User: The target is a DUF4304 domain-containing protein, and the chain shown may be just one domain of it. The binder is a nanobody of 126 residues. Both are numbered sequentially along the chain, not by an antibody scheme.

Target sequence: MSRYAATTAVSSEHRRAEIERTLRRYGADGFAYATQGRRAMVEFAMTGRRVRFTLTLPDPSDERFTLTPTGRDRTQAAAEREYEQAVRQSWAALALVIKAKLEAIEAGISTLDAEFLAGIVLPDGSTVGERTVPQIDAAYAGSTLPALLPGGAR

Starting design: QVQLVESGGGLVQPGGSLRLSCAASGSSYRVLSSGWYRQAPGKQRELVAHIFSDGFPTYADSVKGRFTISRDNAKNTVYLQMNSLKPEDTAVYYCNELLVPDDDDASDDDPFVNSWGQGTQVTVSS

This is the structural model for those sequences.
Amino acid sequence: MSRYAATTAVSSEHRRAEIERTLRRYGADGFAYATQGRRAMVEFAMTGRRVRFTLTLPDPSDERFTLTPTGRDRTQAAAEREYEQAVRQSWAALALVIKAKLEAIEAGISTLDAEFLAGIVLPDGSTVGERTVPQIDAAYAGSTLPALLPGGAR
Amino acid sequence: QVQLVESGGGLVQPGGSLRLSCAASGSSYRVLSSGWYRQAPGKQRELVAHIFSDGFPTYADSVKGRFTISRDNAKNTVYLQMNSLKPEDTAVYYCNELLVPDDDDASDDDPFVNSWGQGTQVTVSS
Repeated sequence: MSRYAATTAVSSEHRRAEIERTLRRYGADGFAYATQGRRAMVEFAMTGRRVRFTLTLPDPSDERFTLTPTGRDRTQAAAEREYEQAVRQSWAALALVIKAKLEAIEAGISTLDAEFLAGIVLPDGSTVGERTVPQIDAAYAGSTLPALLPGGAR
Repeated sequence: QVQLVESGGGLVQPGGSLRLSCAASGSSYRVLSSGWYRQAPGKQRELVAHIFSDGFPTYADSVKGRFTISRDNAKNTVYLQMNSLKPEDTAVYYCNELLVPDDDDASDDDPFVNSWGQGTQVTVSS
């Protein structure tokens, strides 16, 4: 069916501010945000953990933006509007995920470490996800189960 | 590209103070966050203090009330003021910054750079 917030008019800046306010309401100790090219990053601290999200924004050259549903070229202005809508959807989805996880933690259903595990920043500055996703991929491609975290930090 | 250089370490008596500095040099960049970590012999590196681009500092419990992190954006320098030093504060202290270089490379899928200094020794002993 349709994706969450498929027709949202709420700006990406508003959604990022919503994320910050939500995090602070649940006890976050700081907040950082940046975009560069098609990458965006959000980082916060809570209960002695630094947690980082990195997301890849949609590619503006993708046919979903440059072509109509029937396959005809959009004007540049129409393609830009379609792209901007997709970016707004991405931020809305991130805001929803973060709030849902914080609510689960507040309710005692889960923990910060469990909900944000992939984004936990390790002492070498990398995240758990950056360290473990390649090992998970290797496990499914190979016949052995590799260590999920490589040897000790240096 | 970007280099971080720590200074201000040394030998100090218990109860003394030191101020660490970390200066960044190299290409143009934006700083998203800065932090100080430490590693004692045989131990894992641990977070000491961190400051986000919004100016909000966080501290490890073991240093709260004794250490203060701050950043001077005009000098592009992050500081760690360490007061009431204890022997357990003895470690190599590392500066860390999360940076976004100002270069405009649309093909780069990893624009966020996690940069580390070489470290500066702090020794607290009588």

Where does the nanobody sit, and what holds it there?

Model: The site runs along helix residues E20 and R24, across strands from D29 to T54, and out to a loop at P123, D124 and G125. It mixes greasy patches (F31, A34, M41, F44, A45) with charged residues (E20, R24, R39, E43, R50).

In the starting design, CDR1 supplies R30, which H-bonds to Q36 and to the backbone of T35, and L32, which rests against A34 and M41. In CDR2, F52 covers F31, E43, F44 and their neighbours, H50 H-bonds to R50, D54 pairs with R24 but lies close to the like-charged E20, and F56 sits over D29 and G30. CDR3 adds F112 over A34, R39, A40 and M41, while N114 H-bonds to the backbone of D124 and G125. The complexes are modelled, and every effect on binding given here comes from scoring a computed interface, not from an experiment.

User: Start with CDR1. What does L32F do?

Model: L32F gives a better predicted binder, so it becomes the best design so far. L32 touches only A34 and M41, whereas F32 also reaches A32, Y33, V42 and E43. The likely reason is size: the larger aromatic ring covers more of this mostly nonpolar patch.

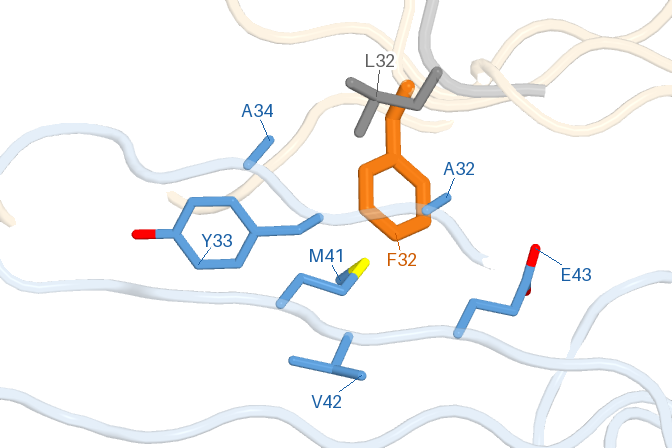
L32F, with the old side chain in gray, the new one in orange and target residues A32, Y33, A34, M41, V42 and E43 in blue. Throughout, dashed lines are the polar contacts of just the one model drawn; the text counts only contacts that most of the models share.

User: With F32 in place, what about F56Y in CDR2?

Model: Predicted affinity is essentially unchanged, and F56 stays. Both F56 and Y56 lie against the target's D29 and G30. Tyrosine keeps the aromatic ring, and its added hydroxyl finds no H-bond here, which probably explains the even result.

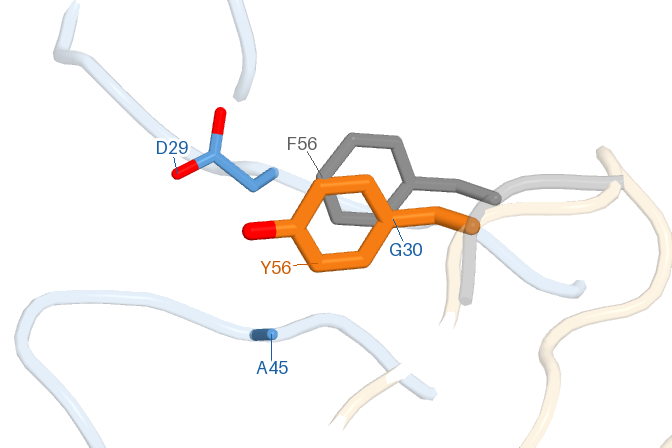
F56Y, shown with target residues D29, G30 and A45.

User: And D108E, in CDR3?

Model: This round also leaves predicted affinity about where it was, so D108 remains. D108 only grazes the target's Q36, G37 and R39, and E108 holds no lasting contact with any of them. The charge is the same and little contact was at stake, so a small effect is plausible.

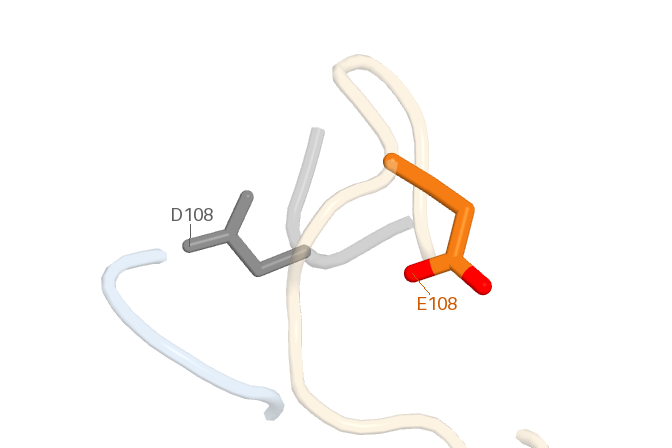
D108E, with the old binder laid onto the new pose and no target residue close enough to be drawn.

User: Back to CDR2: what does H50G do?

Model: H50G is a far poorer predicted binder and is dropped. H50 H-bonds to the target's E43 and R50 and lies against R50. Glycine has no side chain to do either job, which may be why the model no longer settles on a reliable arrangement of the complex.

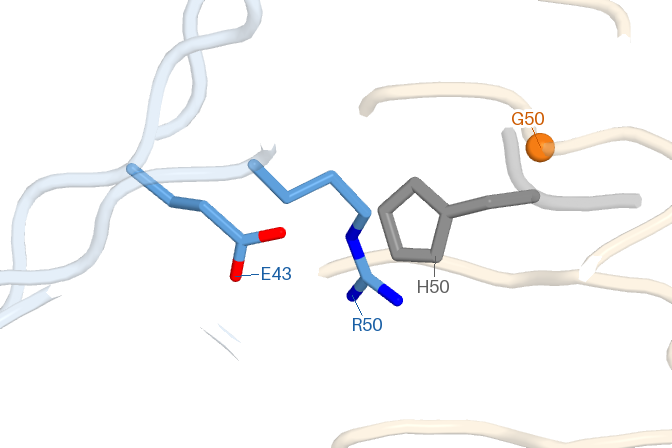
H50G, shown with target residues E43 and R50.

User: What if F52, also in CDR2, is trimmed with F52V?

Model: Predicted affinity is much lower, so F52 stays. In the best design so far, F52 spreads over the target's G30, F31, E43, F44 and A45. Valine is still greasy but much smaller and not aromatic, so it probably leaves part of that surface uncovered. No dependable pose emerges from which to read V52's own contacts.

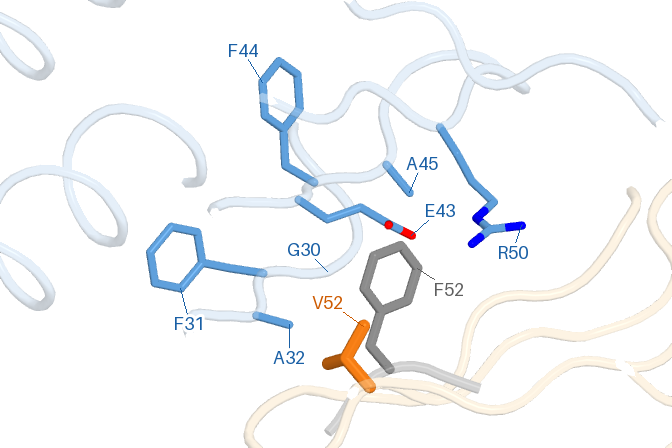
F52V, shown with target residues G30, F31, A32, E43, F44, A45 and R50.

User: Now a double mutation: R30H in CDR1 with F112G in CDR3.

Model: The pair makes a poorer predicted binder and is not kept. R30 has only light contact with the target's A34 and T35 here, and H30 has nothing steady. F112 covers A34, T35, R39, A40 and M41, while G112 merely brushes Q36. Losing the whole aromatic side chain is a likely contributor, but the two mutations arrive together, so the drop can't be assigned to either.

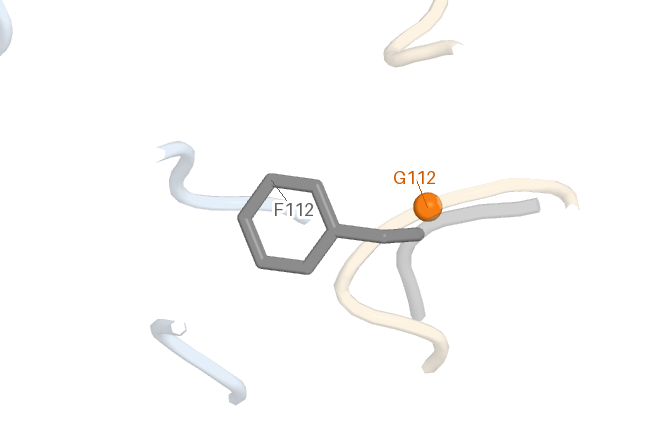
F112G from the double mutation R30H and F112G, with the old binder laid onto the new pose and no target residue close enough to be drawn.

User: Another pair: F52G with F112K.

Model: Predicted affinity falls a long way, and both phenylalanines are retained. F52 and F112 cover two neighbouring stretches of the target, F31 to F44 and A45 for one, A34 to M41 for the other. Glycine removes one ring and lysine swaps the other for a charged chain, so a loss of nonpolar cover is the natural inference. The prediction gives no trustworthy pose, and the round can't divide the blame.

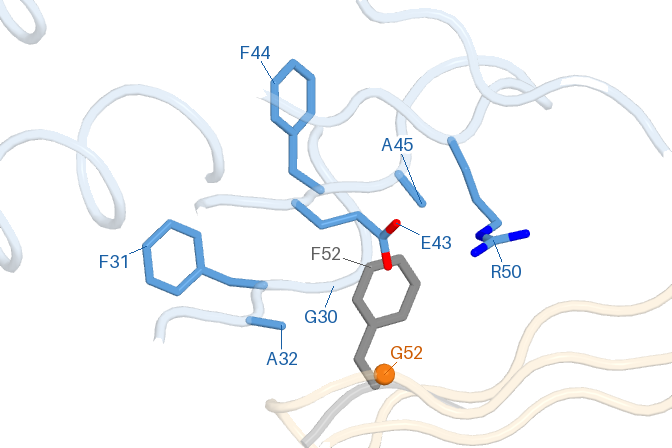
F52G from the double mutation F52G and F112K, laid onto the earlier design's pose, with target residues G30, F31, A32, E43, F44, A45 and R50.

User: What about S33K, next to F32 in CDR1?

Model: S33K is a far poorer predicted binder, so S33 remains. S33 makes only slight contact with the target's E43. Lysine's opposite charge might look attractive beside E43, yet the model finds no convincing pose. One possibility is that the long side chain doesn't fit where a small serine sits, but the contacts can't confirm it.

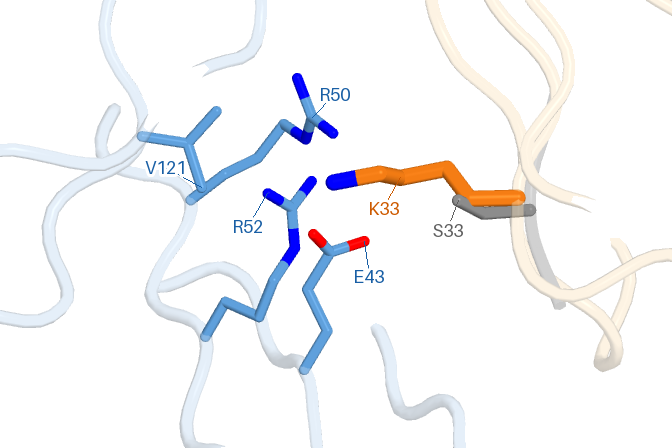
S33K, laid onto the earlier design's pose, with target residues E43, R50, R52 and V121.

User: Next, a charge reversal in CDR2: D54K.

Model: Predicted affinity is higher, and K54 joins F32 in the best design so far. D54 has a salt bridge with the target's R24 and an H-bond to the backbone of F31, but it also sits near E20, another negative charge. K54 makes no steady contact at all, so the gain doesn't come from a new bond of its own. Relief from the repulsion at E20 may contribute. Elsewhere, R30 now H-bonds to Q36 and F56 lies against R24.

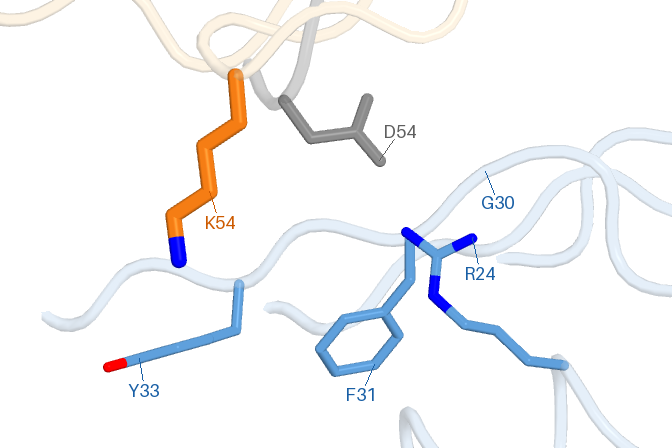
D54K, shown with target residues R24, G30, F31 and Y33.

User: Now that K54 is carried forward, how does V100A in CDR3 fare?

Model: It's a much poorer predicted binder, and V100 stays. V100 rests against the target's A34, whereas A100 barely meets Q36. Alanine offers less nonpolar surface, which fits the direction of the change. The size of the drop is harder to explain, since F112 keeps much of its contact and D108 even gains a backbone H-bond with G37.

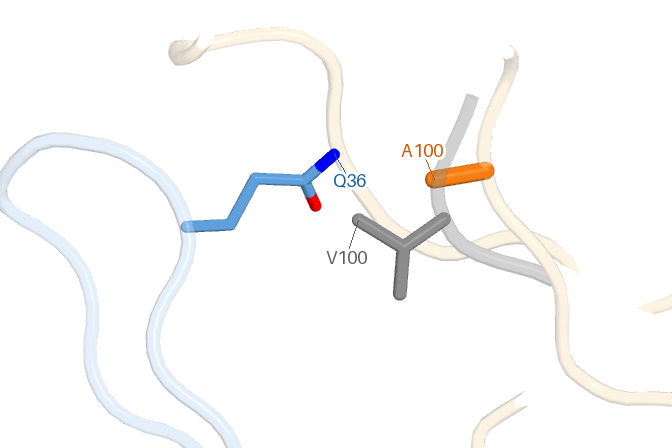
V100A, with the old binder laid onto the new pose and target residue Q36.

User: And F56L?

Model: Predicted affinity is lower, so F56 is kept. F56 lies on the target's R24 and G30, while L56 only skims D29. Leucine is nonpolar too, but it lacks the flat aromatic ring, which may be what this spot favors. R30's H-bond to Q36 and D109's backbone H-bond to R39 also disappear.

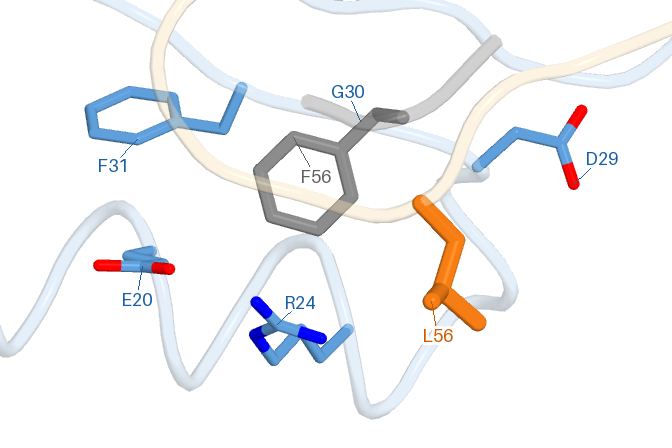
F56L, shown with target residues E20, R24, D29, G30 and F31.

User: F112 again, this time alone: F112I.

Model: F112I is a poorer predicted binder and isn't adopted. F112 covers the target's R39, A40 and M41, but I112 holds on to M41 alone. Isoleucine keeps the greasy character and loses the reach of the ring, so size seems to matter here as well as polarity.

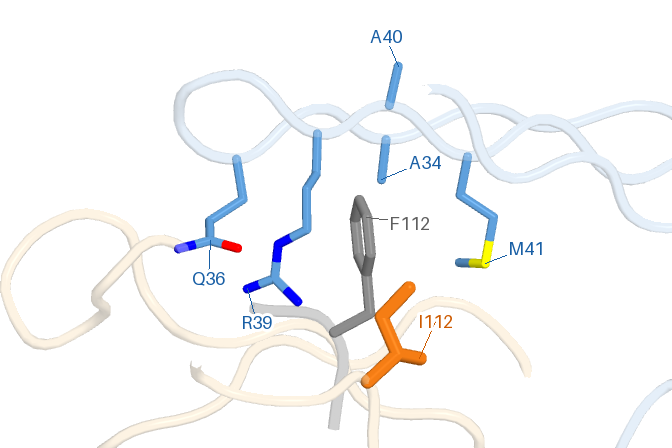
F112I, shown with target residues A34, Q36, R39, A40 and M41.

User: Does H50P behave differently from the glycine tried there?

Model: No, predicted affinity is again far lower, and H50 stays. P50 still rests on the target's R50 but loses the H-bond that H50 makes to it. S33 picks up H-bonds to E43 and R50, while R30 loses its bonds to T35 and Q36. Proline and glycine both lack a polar side chain, which suggests that histidine's H-bond to R50 is worth keeping.

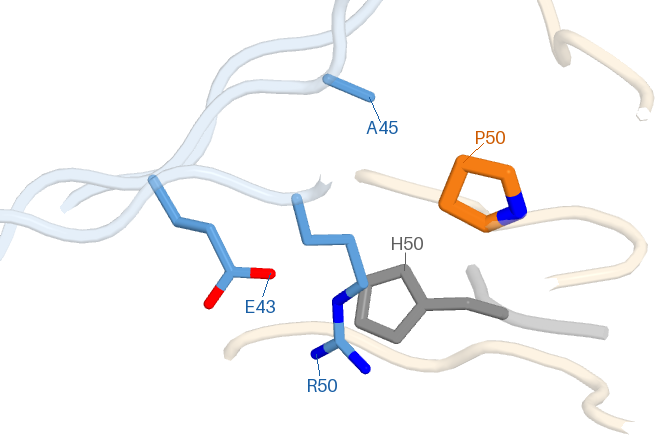
H50P, shown with target residues E43, A45 and R50.

User: What happens when F32L and F56Y come together?

Model: The pair is a far poorer predicted binder and goes no further. L32 retreats to the target's A34 and M41, giving up A32, Y33 and E43. Y56 keeps only a backbone H-bond with D29. The smaller side chain at 32 fits a loss of cover, but this round doesn't separate the two mutations.

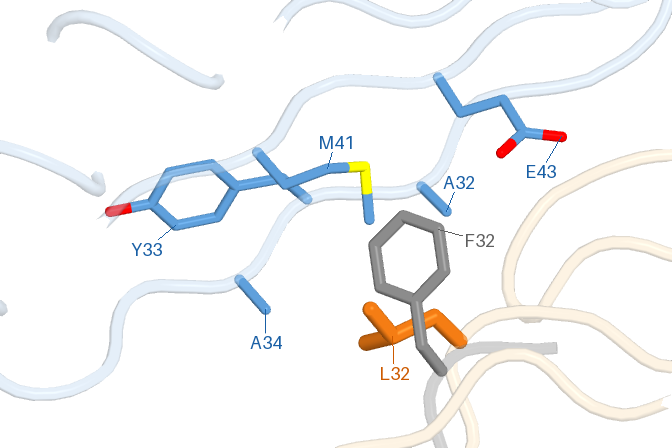
F32L from the double mutation F32L and F56Y, shown with target residues A32, Y33, A34, M41 and E43.

User: And F56Y with P101S in CDR3, keeping F32?

Model: Predicted affinity is far higher, and both mutations are carried forward. Y56 now H-bonds to the target's E20 and R24 while lying against R24, D29 and G30. S101, like P101 before it, hardly touches Q36. Elsewhere, D110 forms a salt bridge with R39. Tyrosine's hydroxyl, which can H-bond where phenylalanine can't, is a plausible contributor, but P101S is never tried alone, so the credit stays shared.

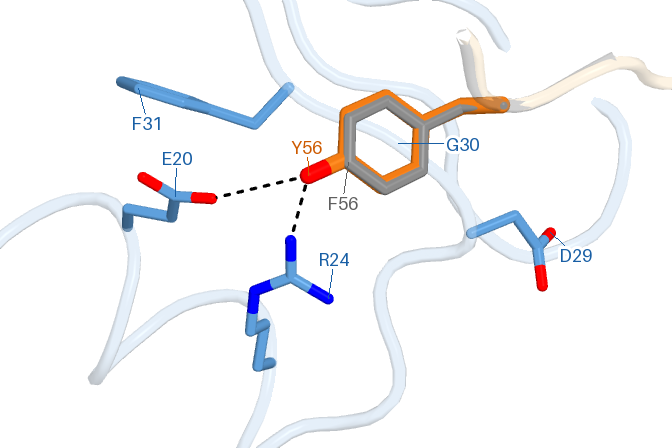
F56Y from the double mutation F56Y and P101S, shown with target residues E20, R24, D29, G30 and F31.

User: So which design comes out on top, and what does this target want from a binder?

Model: The overall best is the design from that round, carrying L32F, D54K, F56Y and P101S. It is a far better predicted binder than the starting design.

Final design: QVQLVESGGGLVQPGGSLRLSCAASGSSYRVFSSGWYRQAPGKQRELVAHIFSKGYPTYADSVKGRFTISRDNAKNTVYLQMNSLKPEDTAVYYCNELLVSDDDDASDDDPFVNSWGQGTQVTVSS

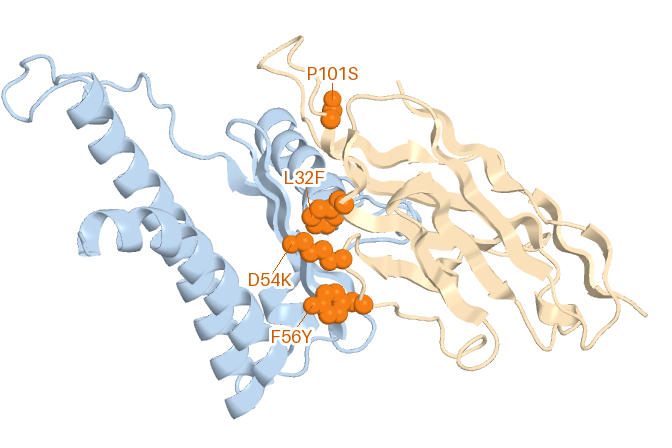
The whole final complex, with the target in pale blue, the binder in pale orange and the side chains that differ from the start as orange spheres.

The predictions favor broad aromatic cover over the target's nonpolar strands. Position 52 wants phenylalanine: valine fails there alone, and glycine fails alongside F112K. Position 32 also favors phenylalanine over leucine, and 112 favors it over isoleucine; glycine and lysine at 112 appear only in losing pairs. At 100, valine is preferred to the smaller alanine.

Polar groups matter at particular points. Position 50 needs histidine, which H-bonds to R50; glycine and proline both cost a great deal. Position 56 wants an aromatic ring, since leucine is poorer. Tyrosine there is neutral in one setting and part of both a losing and a winning pair, so its value seems to depend on its surroundings.

As for what to avoid, lysine at 33 is strongly disfavored, and an acid at 54, close to E20, is worse than lysine. Position 108 accepts either aspartate or glutamate. P101S is promising only in company with F56Y, and whether any of these designs truly binds remains unknown.